# An antibody Fv against the ribonuclease P protein component

The target is the ribonuclease P protein component from Clostridia.

Target sequence: MLPKDRRLRKRADFRKVYQHGRSLAGRYLVVYYLNSGKNKTRFGFSISKKIGKAHERNRIKRTLREVCRKNLRQFKEGFDIIFIARSKIKGINYHGVEKDLLKLSRRANISDKR

Starting Fv, numbered sequentially along each chain: VH: QVQLQQSGPELEKPGASVKISCKASGYTSDFEMMNWVKQSHGKSLEWIGLIFDQFDVESYNQKFRGKATLTVDKSSSTAYMDLLSLTSEDSAVYFCARNSFDGDKEDYWGSGTPVTVSS VL: DIELTQSPAIMSASPGEKVTMTCSASSSSGGMHWYQQKSGTSPKRWIYDTSNQDSGVPGRFSGSGSGNSYSLTISSVEAEDDATYYCQQFWGNRITFGSGTKVEIK

In silico complex, binder last:
Amino acid sequence: MLPKDRRLRKRADFRKVYQHGRSLAGRYLVVYYLNSGKNKTRFGFSISKKIGKAHERNRIKRTLREVCRKNLRQFKEGFDIIFIARSKIKGINYHGVEKDLLKLSRRANISDKR
Amino acid sequence: QVQLQQSGPELEKPGASVKISCKASGYTSDFEMMNWVKQSHGKSLEWIGLIFDQFDVESYNQKFRGKATLTVDKSSSTAYMDLLSLTSEDSAVYFCARNSFDGDKEDYWGSGTPVTVSS
Amino acid sequence: DIELTQSPAIMSASPGEKVTMTCSASSSSGGMHWYQQKSGTSPKRWIYDTSNQDSGVPGRFSGSGSGNSYSLTISSVEAEDDATYYCQQFWGNRITFGSGTKVEIK
Repeated sequence: MLPKDRRLRKRADFRKVYQHGRSLAGRYLVVYYLNSGKNKTRFGFSISKKIGKAHERNRIKRTLREVCRKNLRQFKEGFDIIFIARSKIKGINYHGVEKDLLKLSRRANISDKR
Repeated sequence: QVQLQQSGPELEKPGASVKISCKASGYTSDFEMMNWVKQSHGKSLEWIGLIFDQFDVESYNQKFRGKATLTVDKSSSTAYMDLLSLTSEDSAVYFCARNSFDGDKEDYWGSGTPVTVSS
Repeated sequence: DIELTQSPAIMSASPGEKVTMTCSASSSSGGMHWYQQKSGTSPKRWIYDTSNQDSGVPGRFSGSGSGNSYSLTISSVEAEDDATYYCQQFWGNRITFGSGTKVEIK
């Protein structure tokens, strides 16, 4: 489980990242990110109703959280980060999501190469 | 099957203002960005700005700051663009375009609203 | 902001010819979209994320590129391909369109 202090939850915080942040698109995900001025990097996740029913969206959300938890040490601190699921993410396993997420994060310079 | 219905043609005088509407009908997404695009006759597309209405986020092309104002009425699923202090350079077709990341078809455009400013 | 420069501005082709148009970005970012616009109509997204065809797009259209340089290729043009093609980038909640390449089919 991604720790609670690592979760971006408030609507106002999501708004700040969408309003002022930068973005990059990957195969299965889009990332928005903003230097928040805080000590710890936080993660938010956006999974549209178009992606699937509630259980499918919850499964995708849990996968994204677990990828971030397992790779937490690779991320630079001080960012608020939002990952948006693209429609092609349906049916993609943990490894495929992890590969895309980490590649995208390195391209955004919000994670280290390791 | 989303449809974007834009308000009809406008003929205005220099110095006037105009308000263009764009109503979304049919299916809508949680993560829609409503964009506005200008196309002068025989010219390329110019992005004016967007609203990401779920989070009340707006972003403008610097060129259109002070010229265009974007708003959304969420209850009617209608986006608006106000053009202020019209000049002949504002004569163009104005498109609304909806973008989302989450469907088979991620791109929908209105048919355009012609605005003519007489000099 | 990112500037997108398309080349050529106009090209002519006969049916069956291969055509390639380019789009150069002023700074590197995460891909390129392409739009087709026929005279008197709204633009339609044609290629997304550099190389993916949108629904209903003929297989003769392909996109490629990375970093600052992107291309749209029509392997064998047909009369229905007579249109203007725009590259487009989405960057930091901002959108930039290229100047367009008008393809005229004889």

All structures and changes in binding described here are computed, and none has been measured.

## CDR-H2, CDR-L3 and neighbouring loops

Heavy-chain Val57→Tyr seems, in the prediction, to diminish affinity sharply. Valine lies against target Arg15, Tyr18 and Gln19. The variant yields no reliable pose, so crowding of this helix by the larger ring is only an inference. The starting design remains the incumbent.

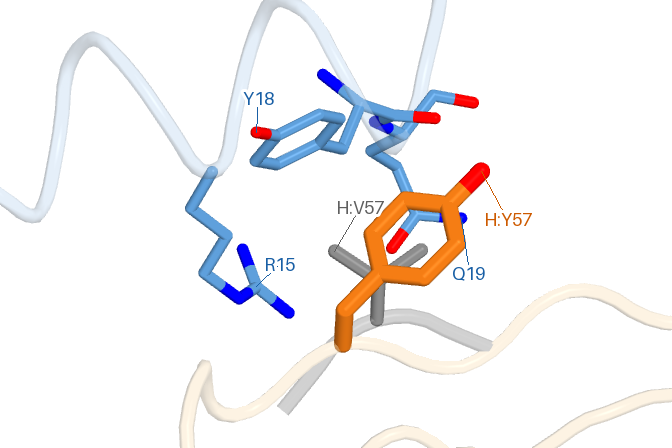
Heavy-chain Val57→Tyr overlaid on the earlier pose, with the old side chain gray, the new one orange and target Arg15, Tyr18 and Gln19 blue. Throughout, dashed lines are the polar contacts of just the one model drawn; some don't hold up in repeat predictions, and the text doesn't count them.

Grafting light-chain Trp91→Asp onto the incumbent greatly improves its predicted grip. Tryptophan only grazes target Ser23, whereas aspartate hydrogen-bonds to that backbone and rests against target Arg22, forming a salt bridge. A small polar group evidently suits this exposed strand. Elsewhere, heavy-chain Asp30 gains a bond to target Ser48 and heavy-chain Ser29 leaves target Lys50. This design becomes the incumbent.

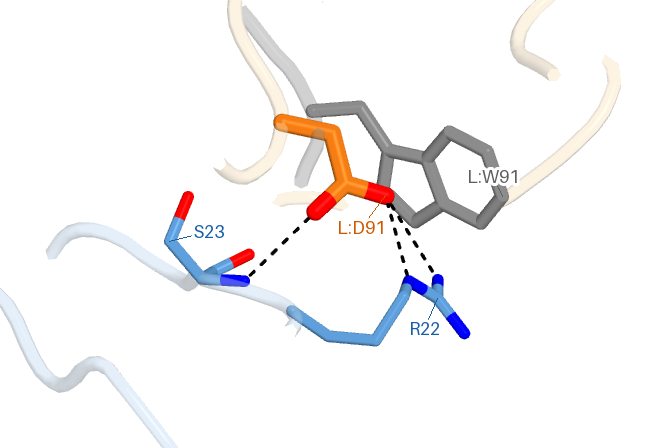
Light-chain Trp91→Asp beside target Arg22 and Ser23.

The expected effect of light-chain Gly92→Asp on affinity is strongly detrimental. Glycine bonds through its backbone to target Ser23 and Tyr32, a close approach that may require its small size or flexibility. The variant cannot be placed with confidence, and glycine stays.

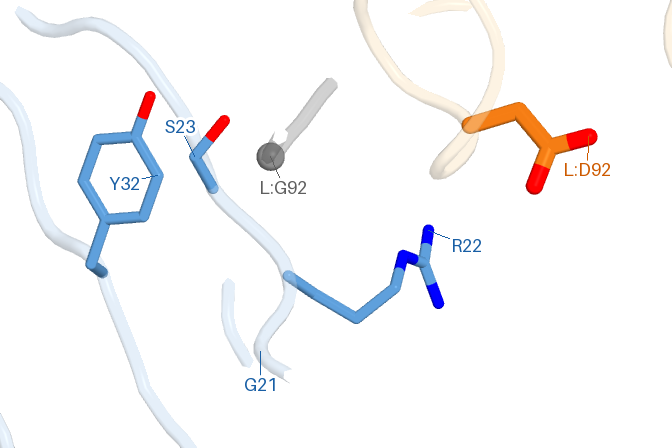
Light-chain Gly92→Asp overlaid on the earlier pose, near target Arg22, Ser23 and Tyr32.

Heavy-chain Phe31→Leu and Phe55→Tyr, with light-chain Gly30→Asn, seem to enhance predicted affinity. Leu31 keeps target Ser46 and Ser48 but releases Ile47. Tyr55 preserves the ring's contacts with target Arg11, Phe14, Arg15 and Tyr18. Where glycine only skimmed the surface, Asn30 bonds to the target Ser23 backbone and touches Leu24. That addition is a plausible source of the gain, though it is not isolated. All three substitutions are carried forward.

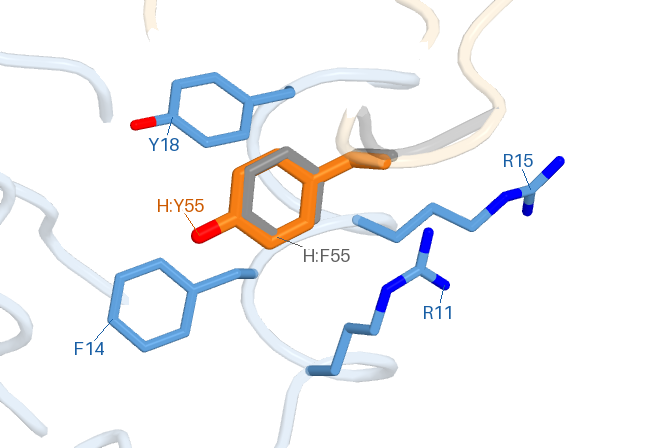
Heavy-chain Phe55→Tyr among target Arg11, Phe14, Arg15 and Tyr18.

Grafting light-chain Asn93→Thr onto the incumbent greatly loosens its modelled grip. Asparagine bonds to the backbone of target Tyr18 and Gln19, which the shorter, branched threonine may be unable to reach. No dependable pose emerges, and asparagine is retained.

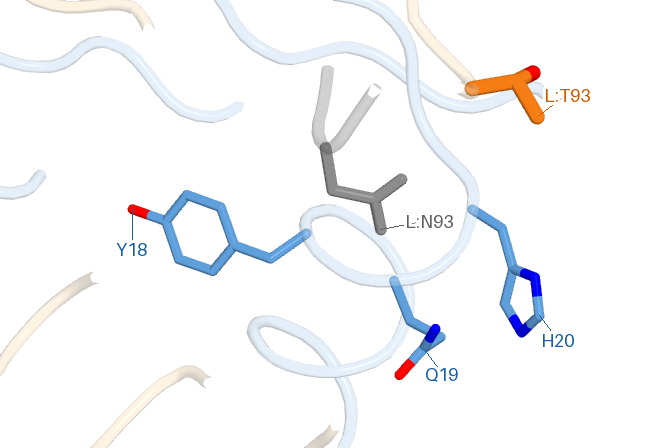
Light-chain Asn93→Thr overlaid on the earlier pose, near target Tyr18, Gln19 and His20.

## CDR-H3, CDR-H1 and the light-chain contacts

For heavy-chain Phe101→His and Asp104→Trp with light-chain Tyr48→His, essentially no effect on affinity is expected. His101 keeps target Tyr18 and Ile84 but loses Tyr32. Trp104 exchanges bonding to target Ser87 for contact with Arg86, and His48 gives up a marginal touch. Heavy-chain Asp30 also loses its bond to target Ser48, and Leu31 its contacts. The contacts do not explain why these losses cost so little. The incumbent stands.

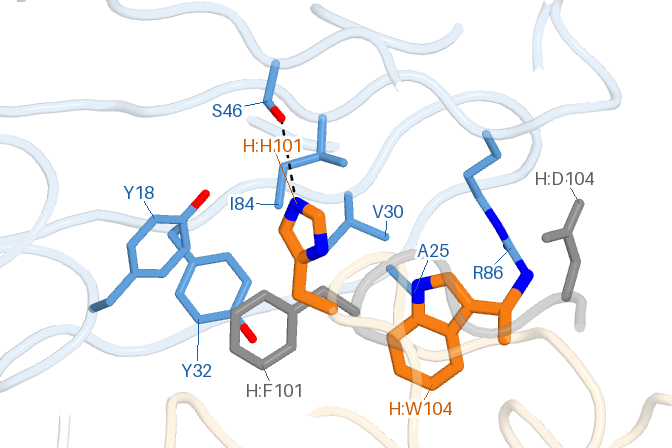
Heavy-chain Phe101→His and Asp104→Trp with target Tyr18, Tyr32, Ile84 and Arg86.

Heavy-chain Glu58→Ile and Asn99→Thr, with light-chain Gly31→Pro, seem to enhance computed affinity. Position 58 keeps its backbone bond to target Gln19, and position 99 has no lasting target contact either way. Proline adds contact with target Ala25 and may stiffen its loop. Heavy-chain Asp102 moves its salt bridge from target Lys50 to Arg86 and bonds to the Ser87 backbone, while heavy-chain Tyr27 meets Lys50. The credit cannot be divided, and all three substitutions enter the incumbent.

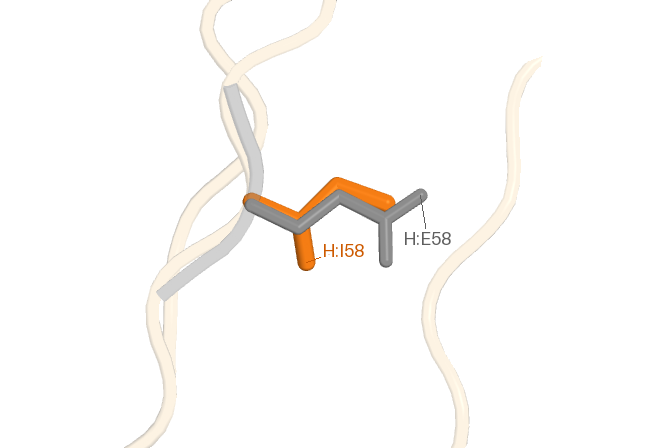
Heavy-chain Glu58→Ile, with no target residue near enough to be drawn.

Grafting heavy-chain Tyr27→His and Asp30→Arg, with light-chain Gly92→Pro, onto the incumbent markedly loosens its predicted grip. His27 leaves target Lys50. Arg30 forfeits aspartate's bonds to target Ser48 and the Lys49 backbone, and brings positive charge to a lysine-rich patch. Pro92, which lacks a backbone NH, touches target Arg22 but loses the bonds to Ser23 and Tyr32. Heavy-chain Phe101 also shifts away from target Tyr18. Any of these changes could contribute, and the design is set aside.

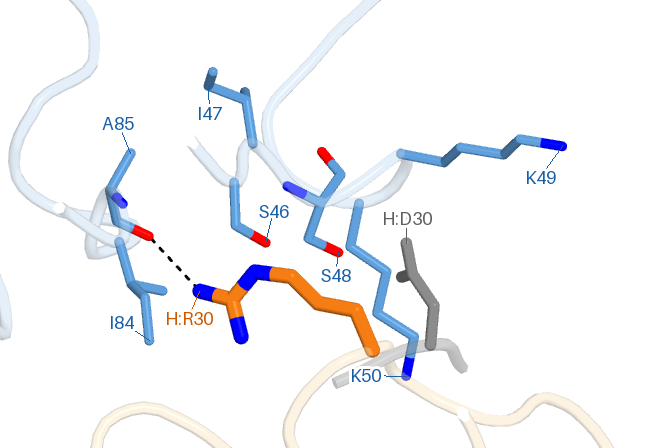
Heavy-chain Asp30→Arg near target Ser46, Ile47, Ser48, Lys49 and Lys50.

The modelled effect of heavy-chain Phe101→His with light-chain Pro31→Asn and Asp91→Val is detrimental. His101 keeps its neighbours and adds a bond to target Tyr32, while Asn31 bonds to the target Ala25 backbone. Val91, however, loses target Arg22 and the bond to Ser23, and heavy-chain Lys74 comes close to the similarly charged target Arg11. Since His101 appeared earlier in a neutral design, valine is the likelier liability. None is kept.

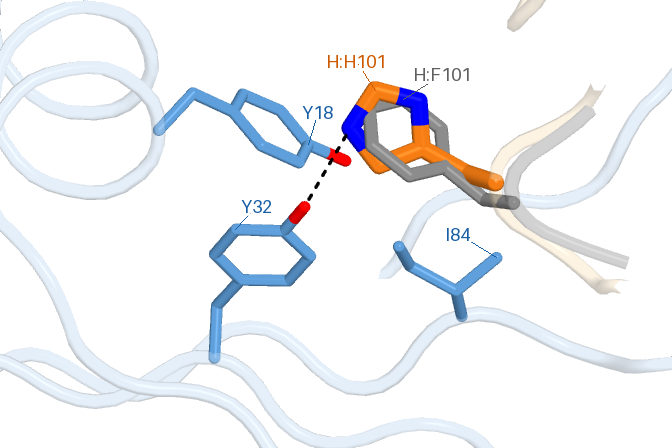
Heavy-chain Phe101→His among target Tyr18, Tyr32 and Ile84.

Light-chain Ser29→Asn, Asn52→Thr and Asp91→Asn seem to leave predicted affinity intact. Position 29 keeps its backbone bond to target Arg107, and position 52 loses only a faint contact with target Lys88. Asn91 gives up the salt bridge but still lies against target Arg22 and bonds to the Ser23 backbone. Shape and hydrogen bonding may therefore matter more than charge here. The incumbent is unchanged.

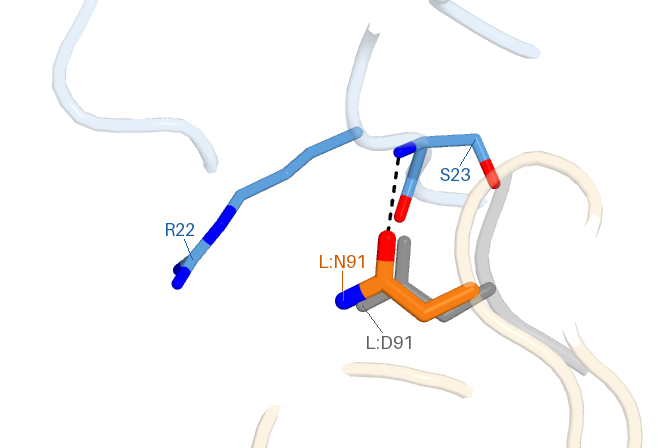
Light-chain Asp91→Asn beside target Arg22 and Ser23.

Grafting heavy-chain Lys105→Glu with light-chain Ser29→Asn and Asn93→Thr onto the incumbent loosens its computed grip. Glu105 trades a bond to target Ser87 for a salt bridge with Lys50, and heavy-chain Asp102 turns from target Arg86 to that same lysine. Asn29 still holds target Arg107. Thr93 touches target His20 but lacks the bonds to Tyr18 and Gln19, which fits its poor showing alone. The design is not adopted.

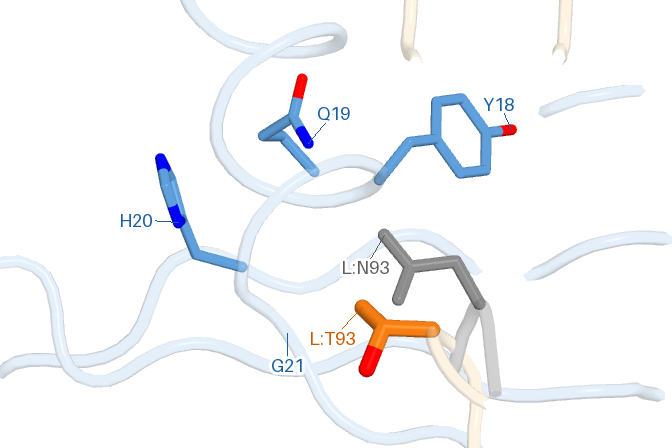
Light-chain Asn93→Thr near target Tyr18, Gln19, His20 and Gly21.

## Around target Ser48, Arg86 and Arg107

For heavy-chain Tyr27→Phe, Gly103→Ala and Asp104→Thr, no appreciable effect on affinity is expected. Phe27 loses target Lys50, and position 103 still only brushes target Arg86. Thr104 surrenders salt bridges to target Arg86 and Lys88, but stays against Lys88 and bonds to Ser87. Such exposed charge pairs may contribute little, as water competes for them. The incumbent is retained.

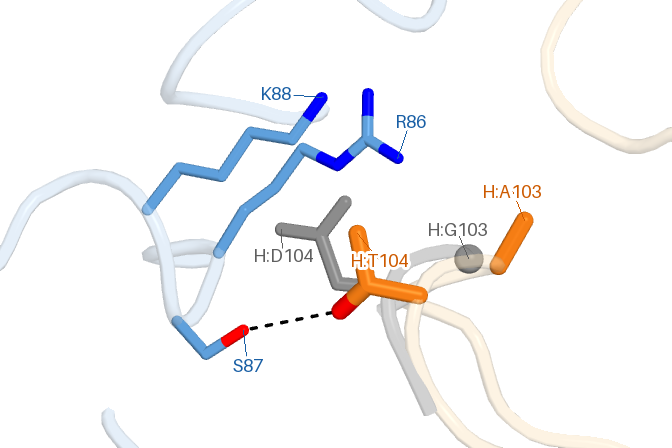
Heavy-chain Asp104→Thr and Gly103→Ala beside target Arg86, Ser87 and Lys88.

Heavy-chain Asp30→Glu with light-chain Pro31→Lys and Tyr48→His seems to diminish modelled affinity severely. Glu30 keeps the charge but bonds to target Ser87 instead of Ser48 and Lys49, and its neighbours lose target Lys50 and Ser46. Lys31 abandons target Ala25, and His48 makes no stable contact. The extra length at heavy-chain position 30 may displace the loop, although the new lysine could also be unwelcome on this basic target. All three are discarded.

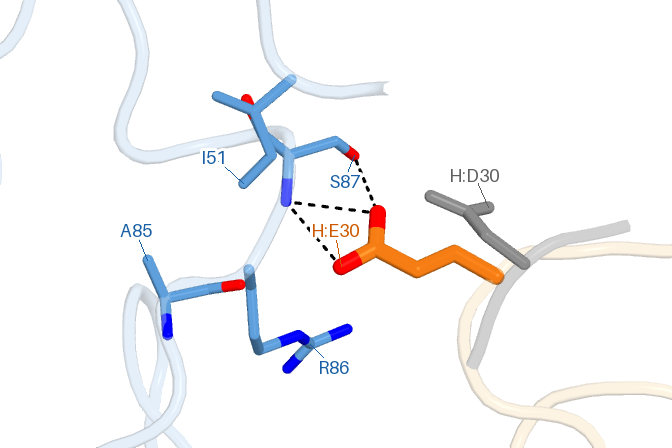
Heavy-chain Asp30→Glu near target Ile51, Ala85, Arg86 and Ser87, with the old binder overlaid on the new pose.

Grafting light-chain Ser29→Asp onto the incumbent leaves its predicted grip about the same. The bond to target Arg107 comes from the binder's backbone and persists, while the added charge forms no salt bridge. Serine stays.

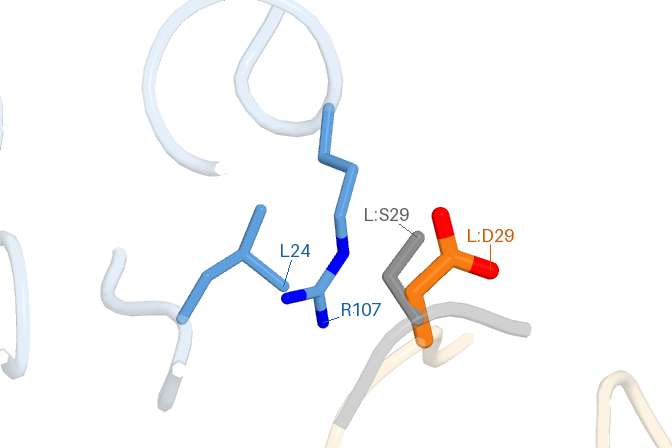
Light-chain Ser29→Asp near target Leu24 and Arg107.

For heavy-chain Asp102→Glu, Gly103→Arg and Lys105→His, little effect on affinity is expected. Glu102 loses target Ser87 and the Arg86 salt bridge, but still touches Arg86 and gains a backbone bond to it. Arg103 finds no steady partner, and His105 keeps target Lys50 while losing Ser87. This stretch of CDR-H3 again appears tolerant, and the incumbent stands.

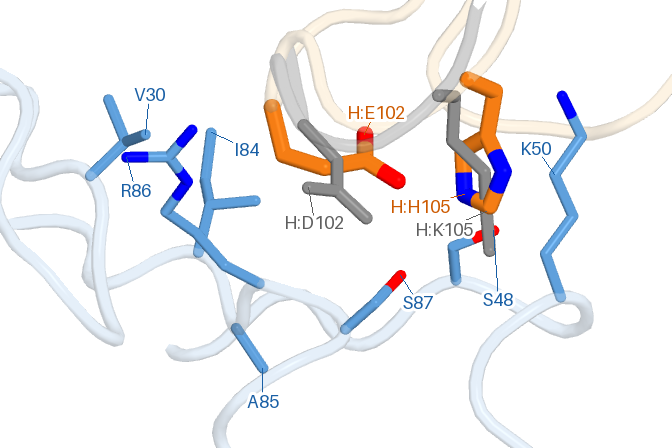
Heavy-chain Asp102→Glu and Lys105→His near target Lys50, Arg86 and Ser87.

Heavy-chain Leu31→Ile with light-chain Ser29→Val and Tyr48→Met seems to diminish predicted affinity. Ile31 scarcely reaches target Ser46 and loses Ser48, as does neighbouring Asp30. Val29 drops the bond to target Arg107, and Met48 exchanges one glancing contact for another. Branching near the backbone at either of the first two positions may disturb its loop, but neither is tested alone. The design is not kept.

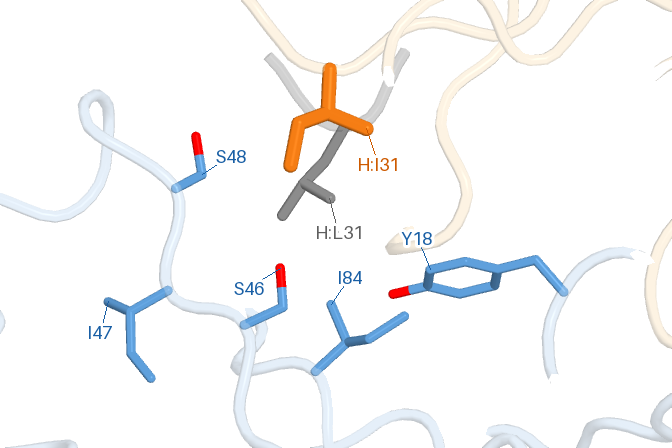
Heavy-chain Leu31→Ile near target Ser46, Ile47 and Ser48.

## The assembled interface

The best design carries heavy-chain Phe31→Leu, Phe55→Tyr, Glu58→Ile and Asn99→Thr, and light-chain Gly30→Asn, Gly31→Pro and Trp91→Asp. It is predicted to bind far better than the start, with a confidently modelled interface.

Its sequence: VH: QVQLQQSGPELEKPGASVKISCKASGYTSDLEMMNWVKQSHGKSLEWIGLIFDQYDVISYNQKFRGKATLTVDKSSSTAYMDLLSLTSEDSAVYFCARTSFDGDKEDYWGSGTPVTVSS VL: DIELTQSPAIMSASPGEKVTMTCSASSSSNPMHWYQQKSGTSPKRWIYDTSNQDSGVPGRFSGSGSGNSYSLTISSVEAEDDATYYCQQFDGNRITFGSGTKVEIK

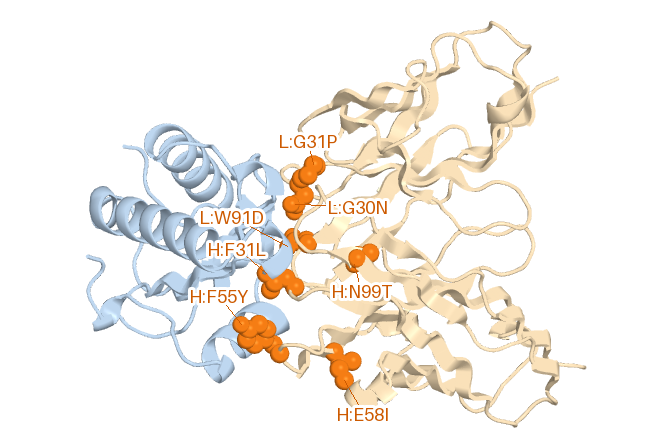
The final complex, with the target pale blue, the binder pale orange and side chains that differ from the start as orange spheres.

The predictions favor a binder that reaches the target's backbone from Tyr18 to Ala25. Light-chain position 91 suits a small polar residue, aspartate or apparently asparagine, followed by Gly92 and Asn93. Light-chain Asn30 and Pro31 extend this contact, although their individual contributions are unresolved. Against the helix bearing target Arg11 to Gln19, the favored models place an aromatic ring at heavy-chain position 55, Asp56 paired with Arg11, and a compact Val57. Heavy-chain Phe101 covers target Tyr18, Tyr32 and Ile84, while heavy-chain Asp30 and Leu31 meet target Ser46 to Lys49.

The clearest substitutions to avoid are tyrosine at heavy-chain 57, aspartate at light-chain 92 and threonine at light-chain 93, along with a return to tryptophan at light-chain 91. Combined substitutions also cast doubt on longer side chains at heavy-chain 30, valine at light-chain 91 and proline at light-chain 92. Heavy-chain positions 102 to 105 are more permissive. Although the target is basic, the predictions favor well-placed hydrogen bonds and close fit over added negative charge alone.